Biochemist: A proline juts from a loop of this CoA pyrophosphatase from Actinomycetota, and the starting nanobody meets it with both framework and CDR3 side chains.

The target is: MARARGGHQHIPRPPHVEAGHPPPWSALDNGARAVDVERVRRAVKAAPPGRPLAPTAPGAQAAAVLVPVFEEDGLARLVLTRRSTDLPSHQGQVAFPGGKVHPGETSEAGALREAHEEVGIRPEEVDVVGPLEELATVAGGFVLAPFVGVLPGRPALVPNPGEVARVFDVAFADLLEAGVYHGERWELPGVGERPMHFFDIDGETVWGATARILHDLLVVVTSSLR

The starting nanobody is: QVQLQESGGGLVQAGGSLRLSCAASGNIFILLAMGWYRQAPGKERELVAGIDRGGSANYADSVKGRFTISRDNAKNTVYLQMNSLKPEDTAVYYCAVIVTGRRSPFDPSLYWGQGTQVTVSS

Co-folded model of the target and the binder:
Amino acid sequence: MARARGGHQHIPRPPHVEAGHPPPWSALDNGARAVDVERVRRAVKAAPPGRPLAPTAPGAQAAAVLVPVFEEDGLARLVLTRRSTDLPSHQGQVAFPGGKVHPGETSEAGALREAHEEVGIRPEEVDVVGPLEELATVAGGFVLAPFVGVLPGRPALVPNPGEVARVFDVAFADLLEAGVYHGERWELPGVGERPMHFFDIDGETVWGATARILHDLLVVVTSSLR
Amino acid sequence: QVQLQESGGGLVQAGGSLRLSCAASGNIFILLAMGWYRQAPGKERELVAGIDRGGSANYADSVKGRFTISRDNAKNTVYLQMNSLKPEDTAVYYCAVIVTGRRSPFDPSLYWGQGTQVTVSS
């Protein structure tokens, strides 16, 4: 029996939800789905970083995540975590390693520190290729800076059990498969209409900020297909 | 974990006014947005009005110009002033809040009140 694609994450859908756009990569040739690490490096370095976001609400906090990438059997894979949860009936949310940026710390340094703390990734082993576009979280509580970091190979991770319930990895090629991604449009009080991204993969449902980062990374990687 | 205390509903004649209030308490890390939804019999729950931490508000088209949302951040309380009420405004009104939790500070959770009945007679 094949494992169910998605999971049981708590997703606070509003009462009326509209379908989003199909995945931007839906028309890819077969060759373009075979994403290796050098393709990821080139695409991330070539993509201009977006302008830093102005805070969207008073008191918005800076946060950063590491998008850890490695190559196995010629294909790029990325590392994800499922966070620990207090709610036994729900899976915790899927996230890249990361957290709040400390005062006096760069966002890149914060991403590396949190990745070491949460899953044991050694900062000196990470080749930070570049930032992805910053994003404001839904309702404006955080401005999140993602950094793509290439690891020397499949990492020997040590999850911090107080923070992380599961560590796993998925191939870029698997994220691009039909039926994995879907979009929705949500109408939220005080926020207005927002596009929401979802990936159902490896027994997890990835949504929210993590899915937005995945979506943006996949767009960056696939839009330079030659 | 988050409790919402709603008040202010009732019966009113068309053209009248009501003021709803909702106070949020409990395990709140950051209270990002507050608002009101309504559900009439046989219909889906729909957004009426919402307001973010900074006071920026959005409204359903059907209530613009008649309803005003406001919030008191010190009391974690949202208010809906409903003027020029019409029979079509008859519904159960639900307070809703968007918060972040400590374990998912980047992703919102949406909590609901018990609902309060508003009935507008013709």
């Amino acid at each position: 029996m094949a494992r169910a694609r998605g999971g049981h994450q708590h997703i606070p859908r509003p009462p009326h939800v509209e379908a989003g756009h199909p995945p931007p990569w839906s028309a890819l040739d077969n060759g373009a789905r075979a994403v290796d690490v050098e393709r990821v490096r080139r695409a991330v370095k070539a993509a201009p970083p977006g302008r830093p976001l102005a805070p969207t609400a008073p008191g918005a906090q800076a946060a950063a995540v590491l998008v850890p990438v490695f190559e196995e059997d010629g294909l790029a894979r990325l590392v994800l975590t499922r966070r620990s949860t207090d709610l036994p009936s729900h899976q915790g949310q899927v996230a890249f390693p990361g957290g709040k940026v400390h005062p006096g710390e760069t966002s890149e340094a914060g991403a590396l520190r949190e990745a070491h703390e949460e899953v044991g990734i050694r900062p000196e082993e990470v080749d930070v290729v570049g930032p992805l576009e910053e994003l404001a979280t839904v309702a404006g509580g955080f401005v999140l800076a993602p950094f793509v970091g290439v690891l020397p190979g499949r990492p020997a991770l040590v999850p911090n059990p107080g923070e992380v319930a599961r560590v796993f990895d998925v191939a870029f090629a698997d994220l691009l498969e039909a039926g994995v991604y879907h979009g929705e449009r949500w109408e939220l009080p005080g926020v207005g209409e927002r596009p929401m991204h979802f990936f159902d993969i490896d027994g997890e449902t990835v949504w929210g900020a993590t899915a937005r980062i995945l979506h943006d990374l996949l767009v960056v990687v696939t839009s330079s297909l030659r | 974990q988050v409790q919402l205390q709603e008040s202010g509903g009732g019966l009113v004649q068309a053209g009248g006014s009501l003021r709803l209030s909702c106070a949020a308490s409990g395990n709140i890390f950051i209270l990002l947005a507050m608002g009101w939804y309504r559900q009439a019999p046989g219909k889906e729950r729909e957004l009426v009005a919402g307001i973010d931490r900074g006071g920026s508000a959005n409204y359903a088209d059907s209530v613009k110009g008649r309803f005003t949302i406001s919030r008191d951040n010190a009391k974690n309380t949202v208010y809906l002033q409903m003027n020029s009420l019409k029979p079509e405004d008859t519904a159960v009104y639900y307070c809703a809040v968007i918060v972040t939790g400590r374990r998912s500070p980047f992703d919102p959770s949406l909590y609901w009140g018990q609902g309060t009945q508003v009935t507008v007679s013709s």

How should I read the structures?

Structural biologist: As models: none of these binders has been made or assayed, and structures and outcomes alike are computed. Numbering is sequential along each chain, with no antibody scheme. That proline is the target's Pro189. Each mutant is compared with the parent, meaning the best design so far.

Biochemist: The binder's Arg103, in CDR3, forms a salt bridge with target Asp86, hydrogen-bonds to the Gly162 backbone and rests against Ser84. Is Arg103→Ile a predicted upgrade?

Structural biologist: No, it's a predicted downgrade, and the mutant has no reliable docking position. Isoleucine offers neither a positive charge nor a side-chain hydrogen bond, which this polar patch probably needs.

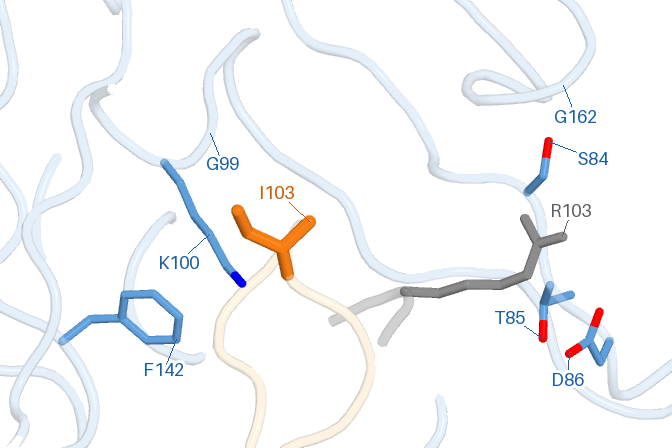
Arg103→Ile laid onto the parent's pose near Ser84, Asp86 and Gly162, with the old side chain gray, the new one orange and target residues blue. In every panel, a dashed line is a polar contact in that particular model; some don't hold up in repeat predictions, and the text doesn't count them.

Biochemist: Arg53, in CDR2, hydrogen-bonds to the backbone of target Pro58. Is the Arg53→Tyr mutant going to bind worse?

Structural biologist: Yes, worse, by prediction. Tyrosine lies against target Ala57 and loses that bond. Binder Ile30 gains contact with target Phe142, but the ring apparently makes a poor substitute beside this loop.

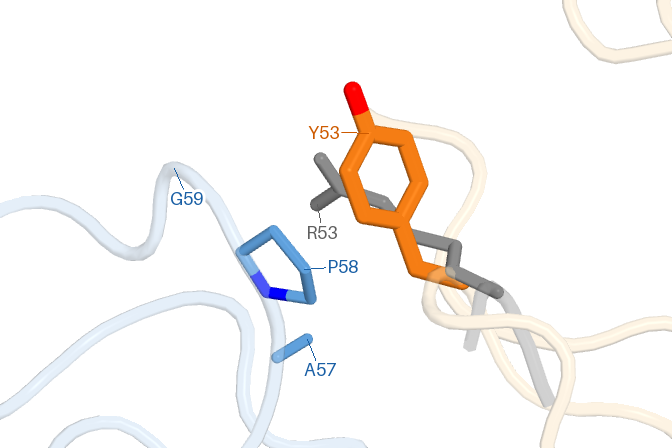
Arg53→Tyr beside target Ala57, Pro58 and Gly59.

Biochemist: Gly50, also in CDR2, only grazes target Pro189 and Gly190. Does Gly50→Arg leave affinity intact?

Structural biologist: No, predicted affinity drops sharply, and the complex cannot be modelled with confidence. I infer that the target loop passes too close to admit a long side chain.

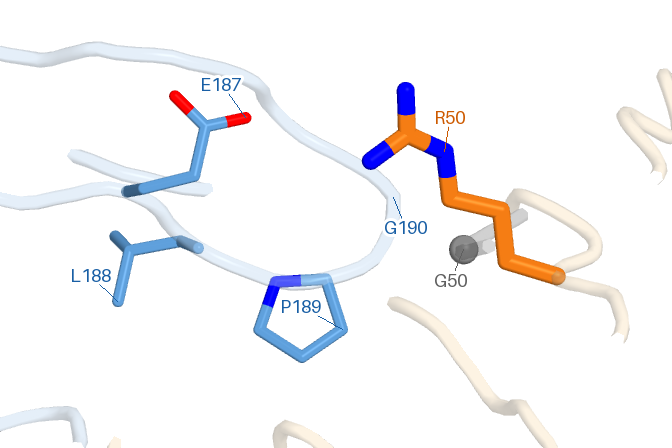
Gly50→Arg with target Glu187, Leu188, Pro189 and Gly190.

Biochemist: In CDR3, Ile98 sits against target Leu188 and Pro189, while Leu110 brushes Pro12, Arg13 and Pro14. Would Ile98→Arg with Leu110→Phe make a stronger or weaker candidate?

Structural biologist: Much weaker, the prediction suggests, with no dependable pose. A charge against nonpolar Leu188 and Pro189 could be costly, but the phenylalanine's effect can't be separated from it.

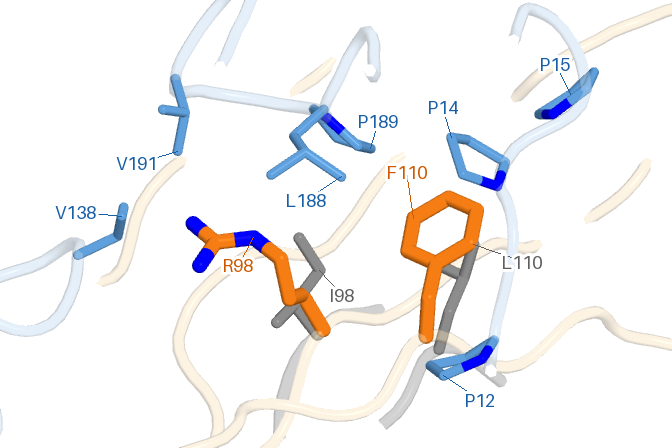
Ile98→Arg and Leu110→Phe with target Pro12, Pro14, Leu188 and Pro189.

Biochemist: Pro108, in CDR3, touches target Val138 and Trp207. Would you expect Pro108→Trp to help engagement?

Structural biologist: Yes, it should help greatly, and this mutant becomes the parent. The indole keeps both partners and reaches Pro12, Ala139 and Trp186. It probably fills a hydrophobic pocket that proline left largely empty. Nearby, binder Phe106 exchanges target Ala63 and Gly99 for Val65, Ala95 and Ala209.

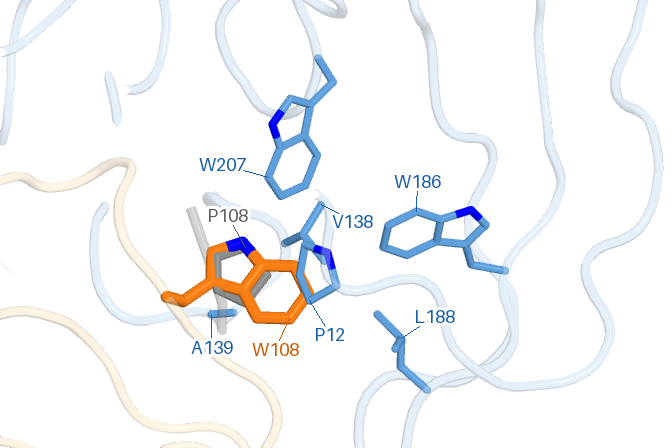
Pro108→Trp among target Pro12, Val138, Ala139, Trp186 and Trp207.

Biochemist: In this parent, CDR2's Asn58 hydrogen-bonds to the backbones of target Leu188 and Gly190. Is Asn58→Pro an upgrade?

Structural biologist: No, it's a downgrade in the models. Proline makes no lasting contact with the target. It cannot donate hydrogen bonds, so it likely loosens the hold on this loop, despite small gains near the target's N-terminus.

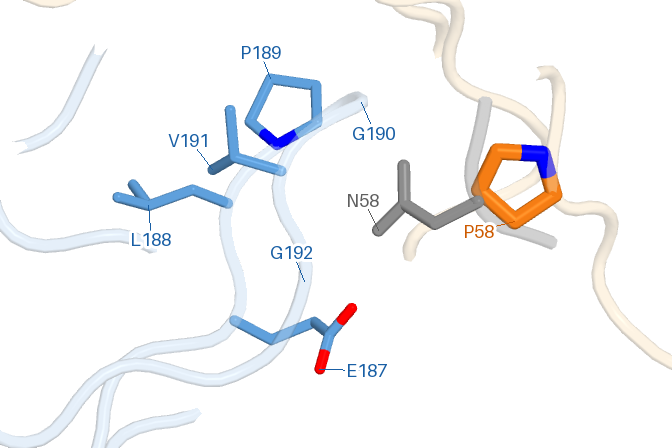
Asn58→Pro beside target Leu188, Pro189 and Gly190.

Biochemist: Ile98 now leans on target Pro189. Is the Ile98→Thr mutant going to bind worse?

Structural biologist: Yes, it's predicted to. Threonine loses Pro189 and only skims Ala139. Although binder Ala33 picks up the proline, a smaller, more polar residue at 98 presumably covers this nonpolar surface less well.

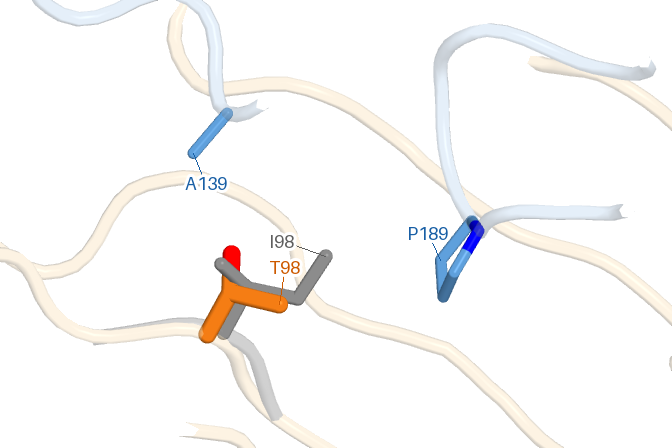
Ile98→Thr with target Ala139 and Pro189.

Biochemist: Pro105, in CDR3, contacts target Ala63 and Phe142. Does Pro105→Leu leave affinity intact?

Structural biologist: Yes, computed affinity is about the same. Leucine keeps both and adds Gly99, while binder Asp107 gains a hydrogen bond to target Gln93. Either nonpolar side chain seems to serve, and the parent keeps proline.

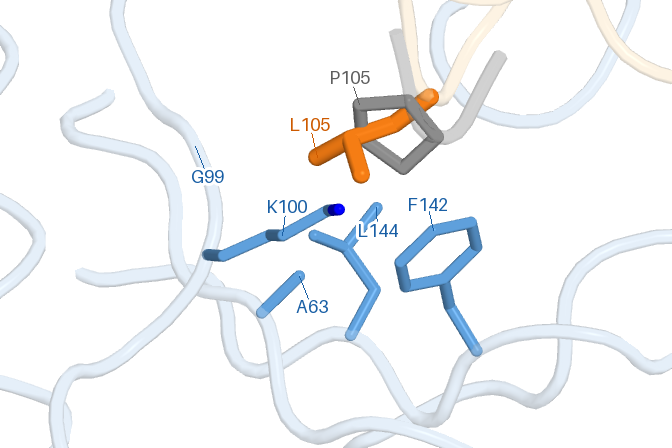
Pro105→Leu near target Ala63, Gly99 and Phe142.

Biochemist: Back to Gly50, still just grazing target Pro189 and Gly190. Would Gly50→Gln make a stronger or weaker candidate?

Structural biologist: Far weaker, it seems, and again no trustworthy pose emerges. Neutral glutamine fares like charged arginine, which points to crowding as the likely cause.

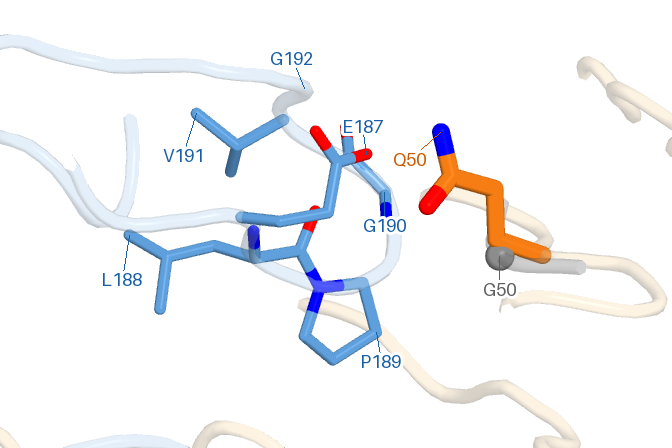
Gly50→Gln beside the target loop from Glu187 to Gly192.

Biochemist: Leu32, in CDR1, lies against target Ala139 and Gly141. Would you expect Leu32→Phe to help?

Structural biologist: No, predicted engagement is essentially unaffected, so leucine stays. The ring touches Ala139, Gly140 and Val191, and binder Thr100 gains a hydrogen bond to the Ala139 backbone. The contacts don't explain why that brings no benefit.

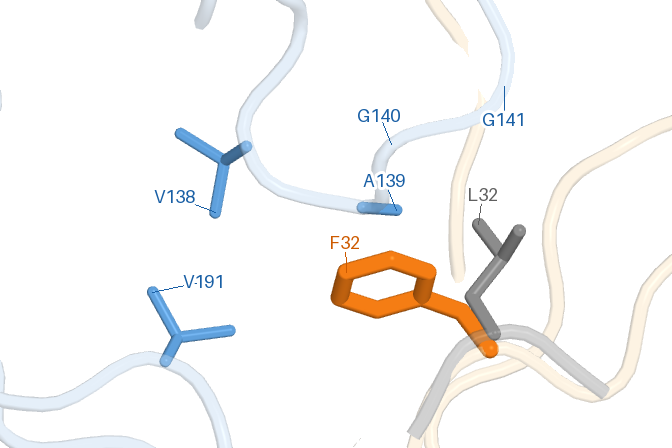
Leu32→Phe with target Ala139, Gly140, Gly141 and Val191.

Biochemist: In the current parent, CDR3's Asp107 makes only glancing contact with target Gln93. Is Asp107→His an upgrade?

Structural biologist: Yes, it's a predicted upgrade, and the new parent. Histidine settles against Gln93 and Trp207 and hydrogen-bonds to the Trp207 backbone, while binder Trp108 reaches target Met196. A ring that can both pack and hydrogen-bond probably suits this partly polar spot better than a carboxylate.

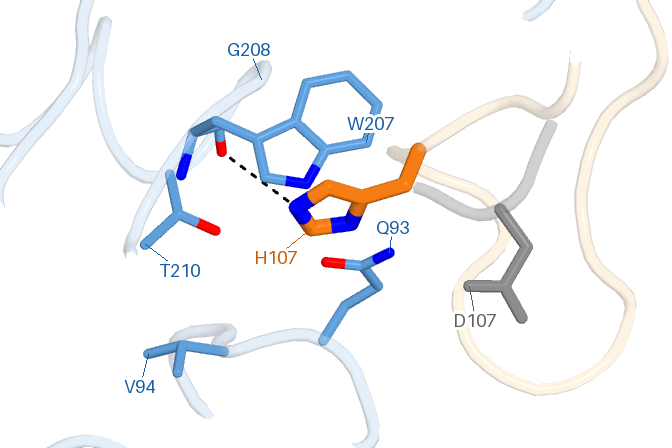
Asp107→His with target Gln93, Trp207 and Gly208.

Biochemist: Arg53 now only brushes target Ala57, Pro58, Gly59 and Gly141, and Ile98 contacts Leu188 and Pro189. With Arg53→Leu and Ile98→Leu together, is the mutant going to bind worse?

Structural biologist: No, better, according to the prediction, and both edits carry forward. Leu53 lightly touches Ala57, Pro58 and the Ala139 to Gly141 turn, while Leu98 keeps Pro189. Elsewhere, binder Asp52, Arg103 and Phe106 gain target Ala139, Thr85 and Thr137, respectively. The interface may settle a little differently, but neither edit can take the credit alone.

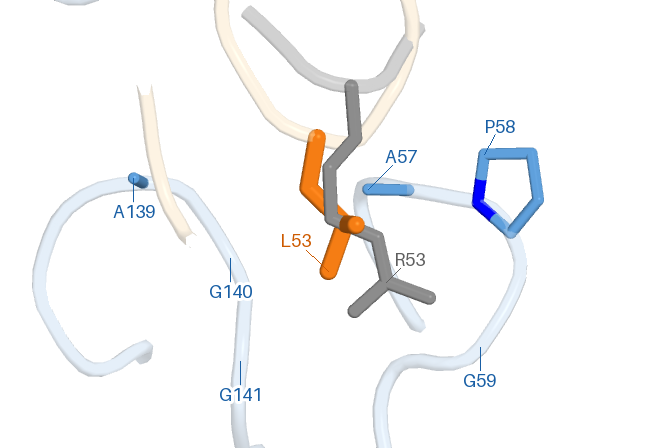
Arg53→Leu near target Ala57, Pro58, Ala139, Gly140 and Gly141.

Biochemist: Trp108 is surrounded by target Pro12, Val138, Trp186, Met196 and Trp207. Does Trp108→Phe leave affinity intact?

Structural biologist: Yes, modelled affinity holds, and the parent keeps tryptophan. Phenylalanine swaps Met196 for Leu188 and retains the rest. The pocket seems to want a large aromatic group without requiring indole specifically.

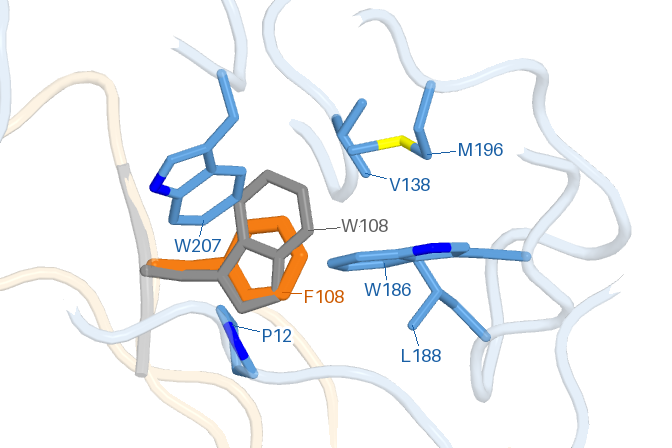
Trp108→Phe among target Pro12, Val138, Trp186, Leu188, Met196 and Trp207.

Biochemist: With Trp108 in that pocket and Asn58 bonded to the target's Leu188 and Gly190 backbones, would Asn58→Lys plus Trp108→Asp make a stronger or weaker candidate?

Structural biologist: Much weaker, by prediction, and the binder shifts position. Lys58 finds no stable partner. Asp108 hydrogen-bonds to Thr137 and the backbones of Val138 and Ala139, but loses the target's tryptophans. Both the vacated pocket and the lost asparagine bonds could contribute, in unknown proportions.

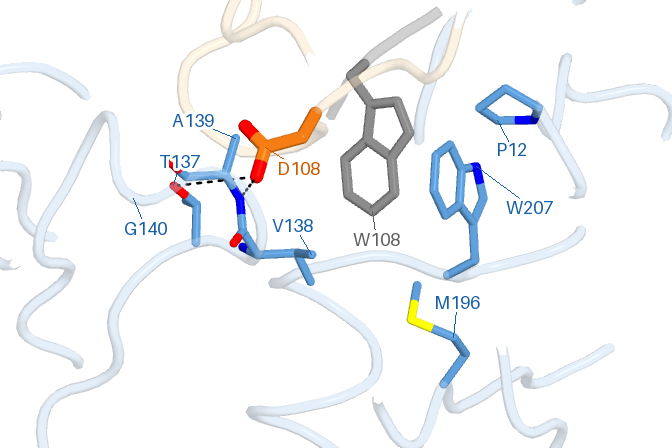
Trp108→Asp with target Thr137, Val138, Ala139 and Trp207.

Biochemist: Ser109, in CDR3, sits at the fringe of target His10 and Pro12. Would you expect Ser109→His to help?

Structural biologist: No, engagement looks unchanged in the models, so serine stays. Histidine meets His10 and Leu87, while binder Arg103 loses target Thr85. Extra contact at this rim may simply be worth little.

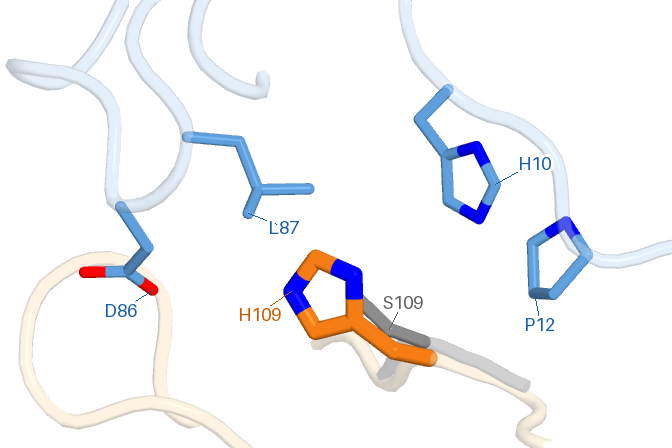
Ser109→His near target His10, Pro12 and Leu87.

Biochemist: Phe106, in CDR3, nestles against target Ala63, Thr137, Phe142 and Leu144. Is Phe106→Asn an upgrade?

Structural biologist: No, it's a computed downgrade. Asparagine touches Thr137 and Ala209 but gives up Ala63, Phe142 and Leu144. A small amide is probably a poor match for that hydrophobic strand surface.

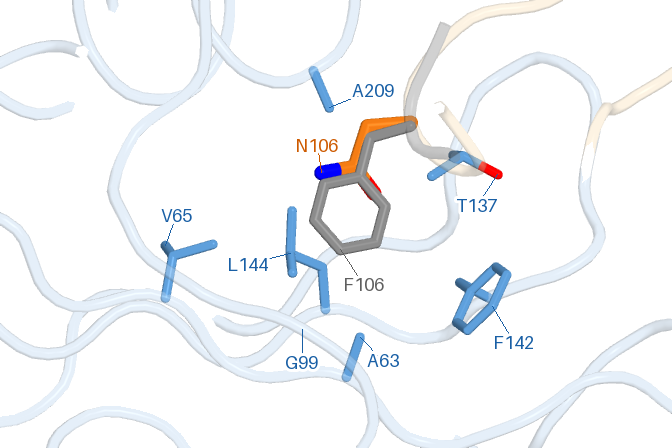
Phe106→Asn with target Ala63, Thr137, Phe142, Leu144 and Ala209.

Biochemist: Ala33, in CDR1, touches target Pro189, and Asp52, in CDR2, touches Ala139 and Gly190. Is the mutant with Ala33→Met and Asp52→Tyr going to bind worse?

Structural biologist: Yes, far worse, by prediction. Met33 keeps Pro189, Tyr52 keeps Gly190, and both reach Val191. However, position 52 loses Ala139, and binder Leu98 loses Pro189. The added bulk may disturb the fit around this loop, though neither edit can be singled out.

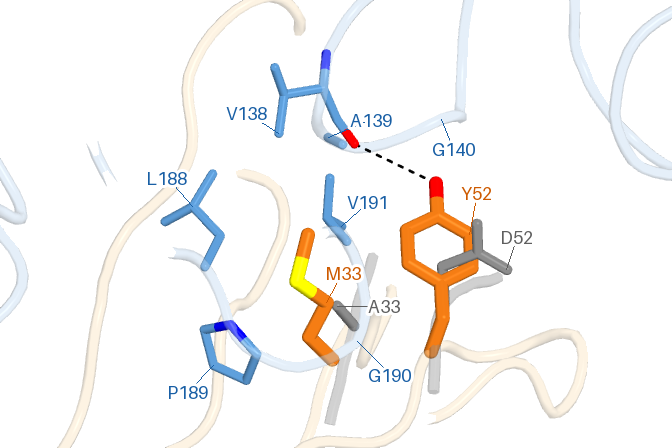
Asp52→Tyr and Ala33→Met with target Ala139, Pro189, Gly190 and Val191.

Biochemist: Which design comes out best overall?

Structural biologist: The one carrying Arg53→Leu, Ile98→Leu, Asp107→His and Pro108→Trp. It is predicted to bind far better than the starting nanobody, with a confidently modelled interface.

Its sequence is: QVQLQESGGGLVQAGGSLRLSCAASGNIFILLAMGWYRQAPGKERELVAGIDLGGSANYADSVKGRFTISRDNAKNTVYLQMNSLKPEDTAVYYCAVLVTGRRSPFHWSLYWGQGTQVTVSS

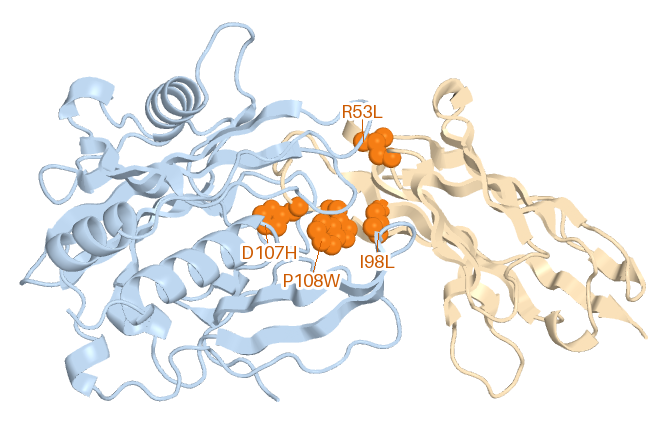
The final complex, with the target pale blue, the binder pale orange and the side chains that differ from the start as orange spheres.

Biochemist: So what does this target want from a binder?

Structural biologist: The predictions favor a CDR3 that matches several neighboring surfaces. Position 108 wants an aromatic ring, tryptophan or phenylalanine, in the pocket formed by target Pro12, Val138, Trp186 and Trp207. Phenylalanine suits 106, against target Phe142 and Leu144. Histidine at 107 adds packing and a backbone hydrogen bond at target Trp207, and arginine at 103 pairs with target Asp86.

Around the target's Pro189 loop, the models favor a close fit: glycine at binder position 50, asparagine at 58 to bond with the backbone, and an aliphatic residue at 98. Leucine at 53 is supported only together with leucine at 98. Positions 32, 105 and 109 tolerate the larger residues tried, without predicted gain.

They argue against long side chains at 50, tyrosine at 53, enlarging 33 and 52 together, small polar residues at 98 or 106, and giving up the polar bonds of 58 or 103.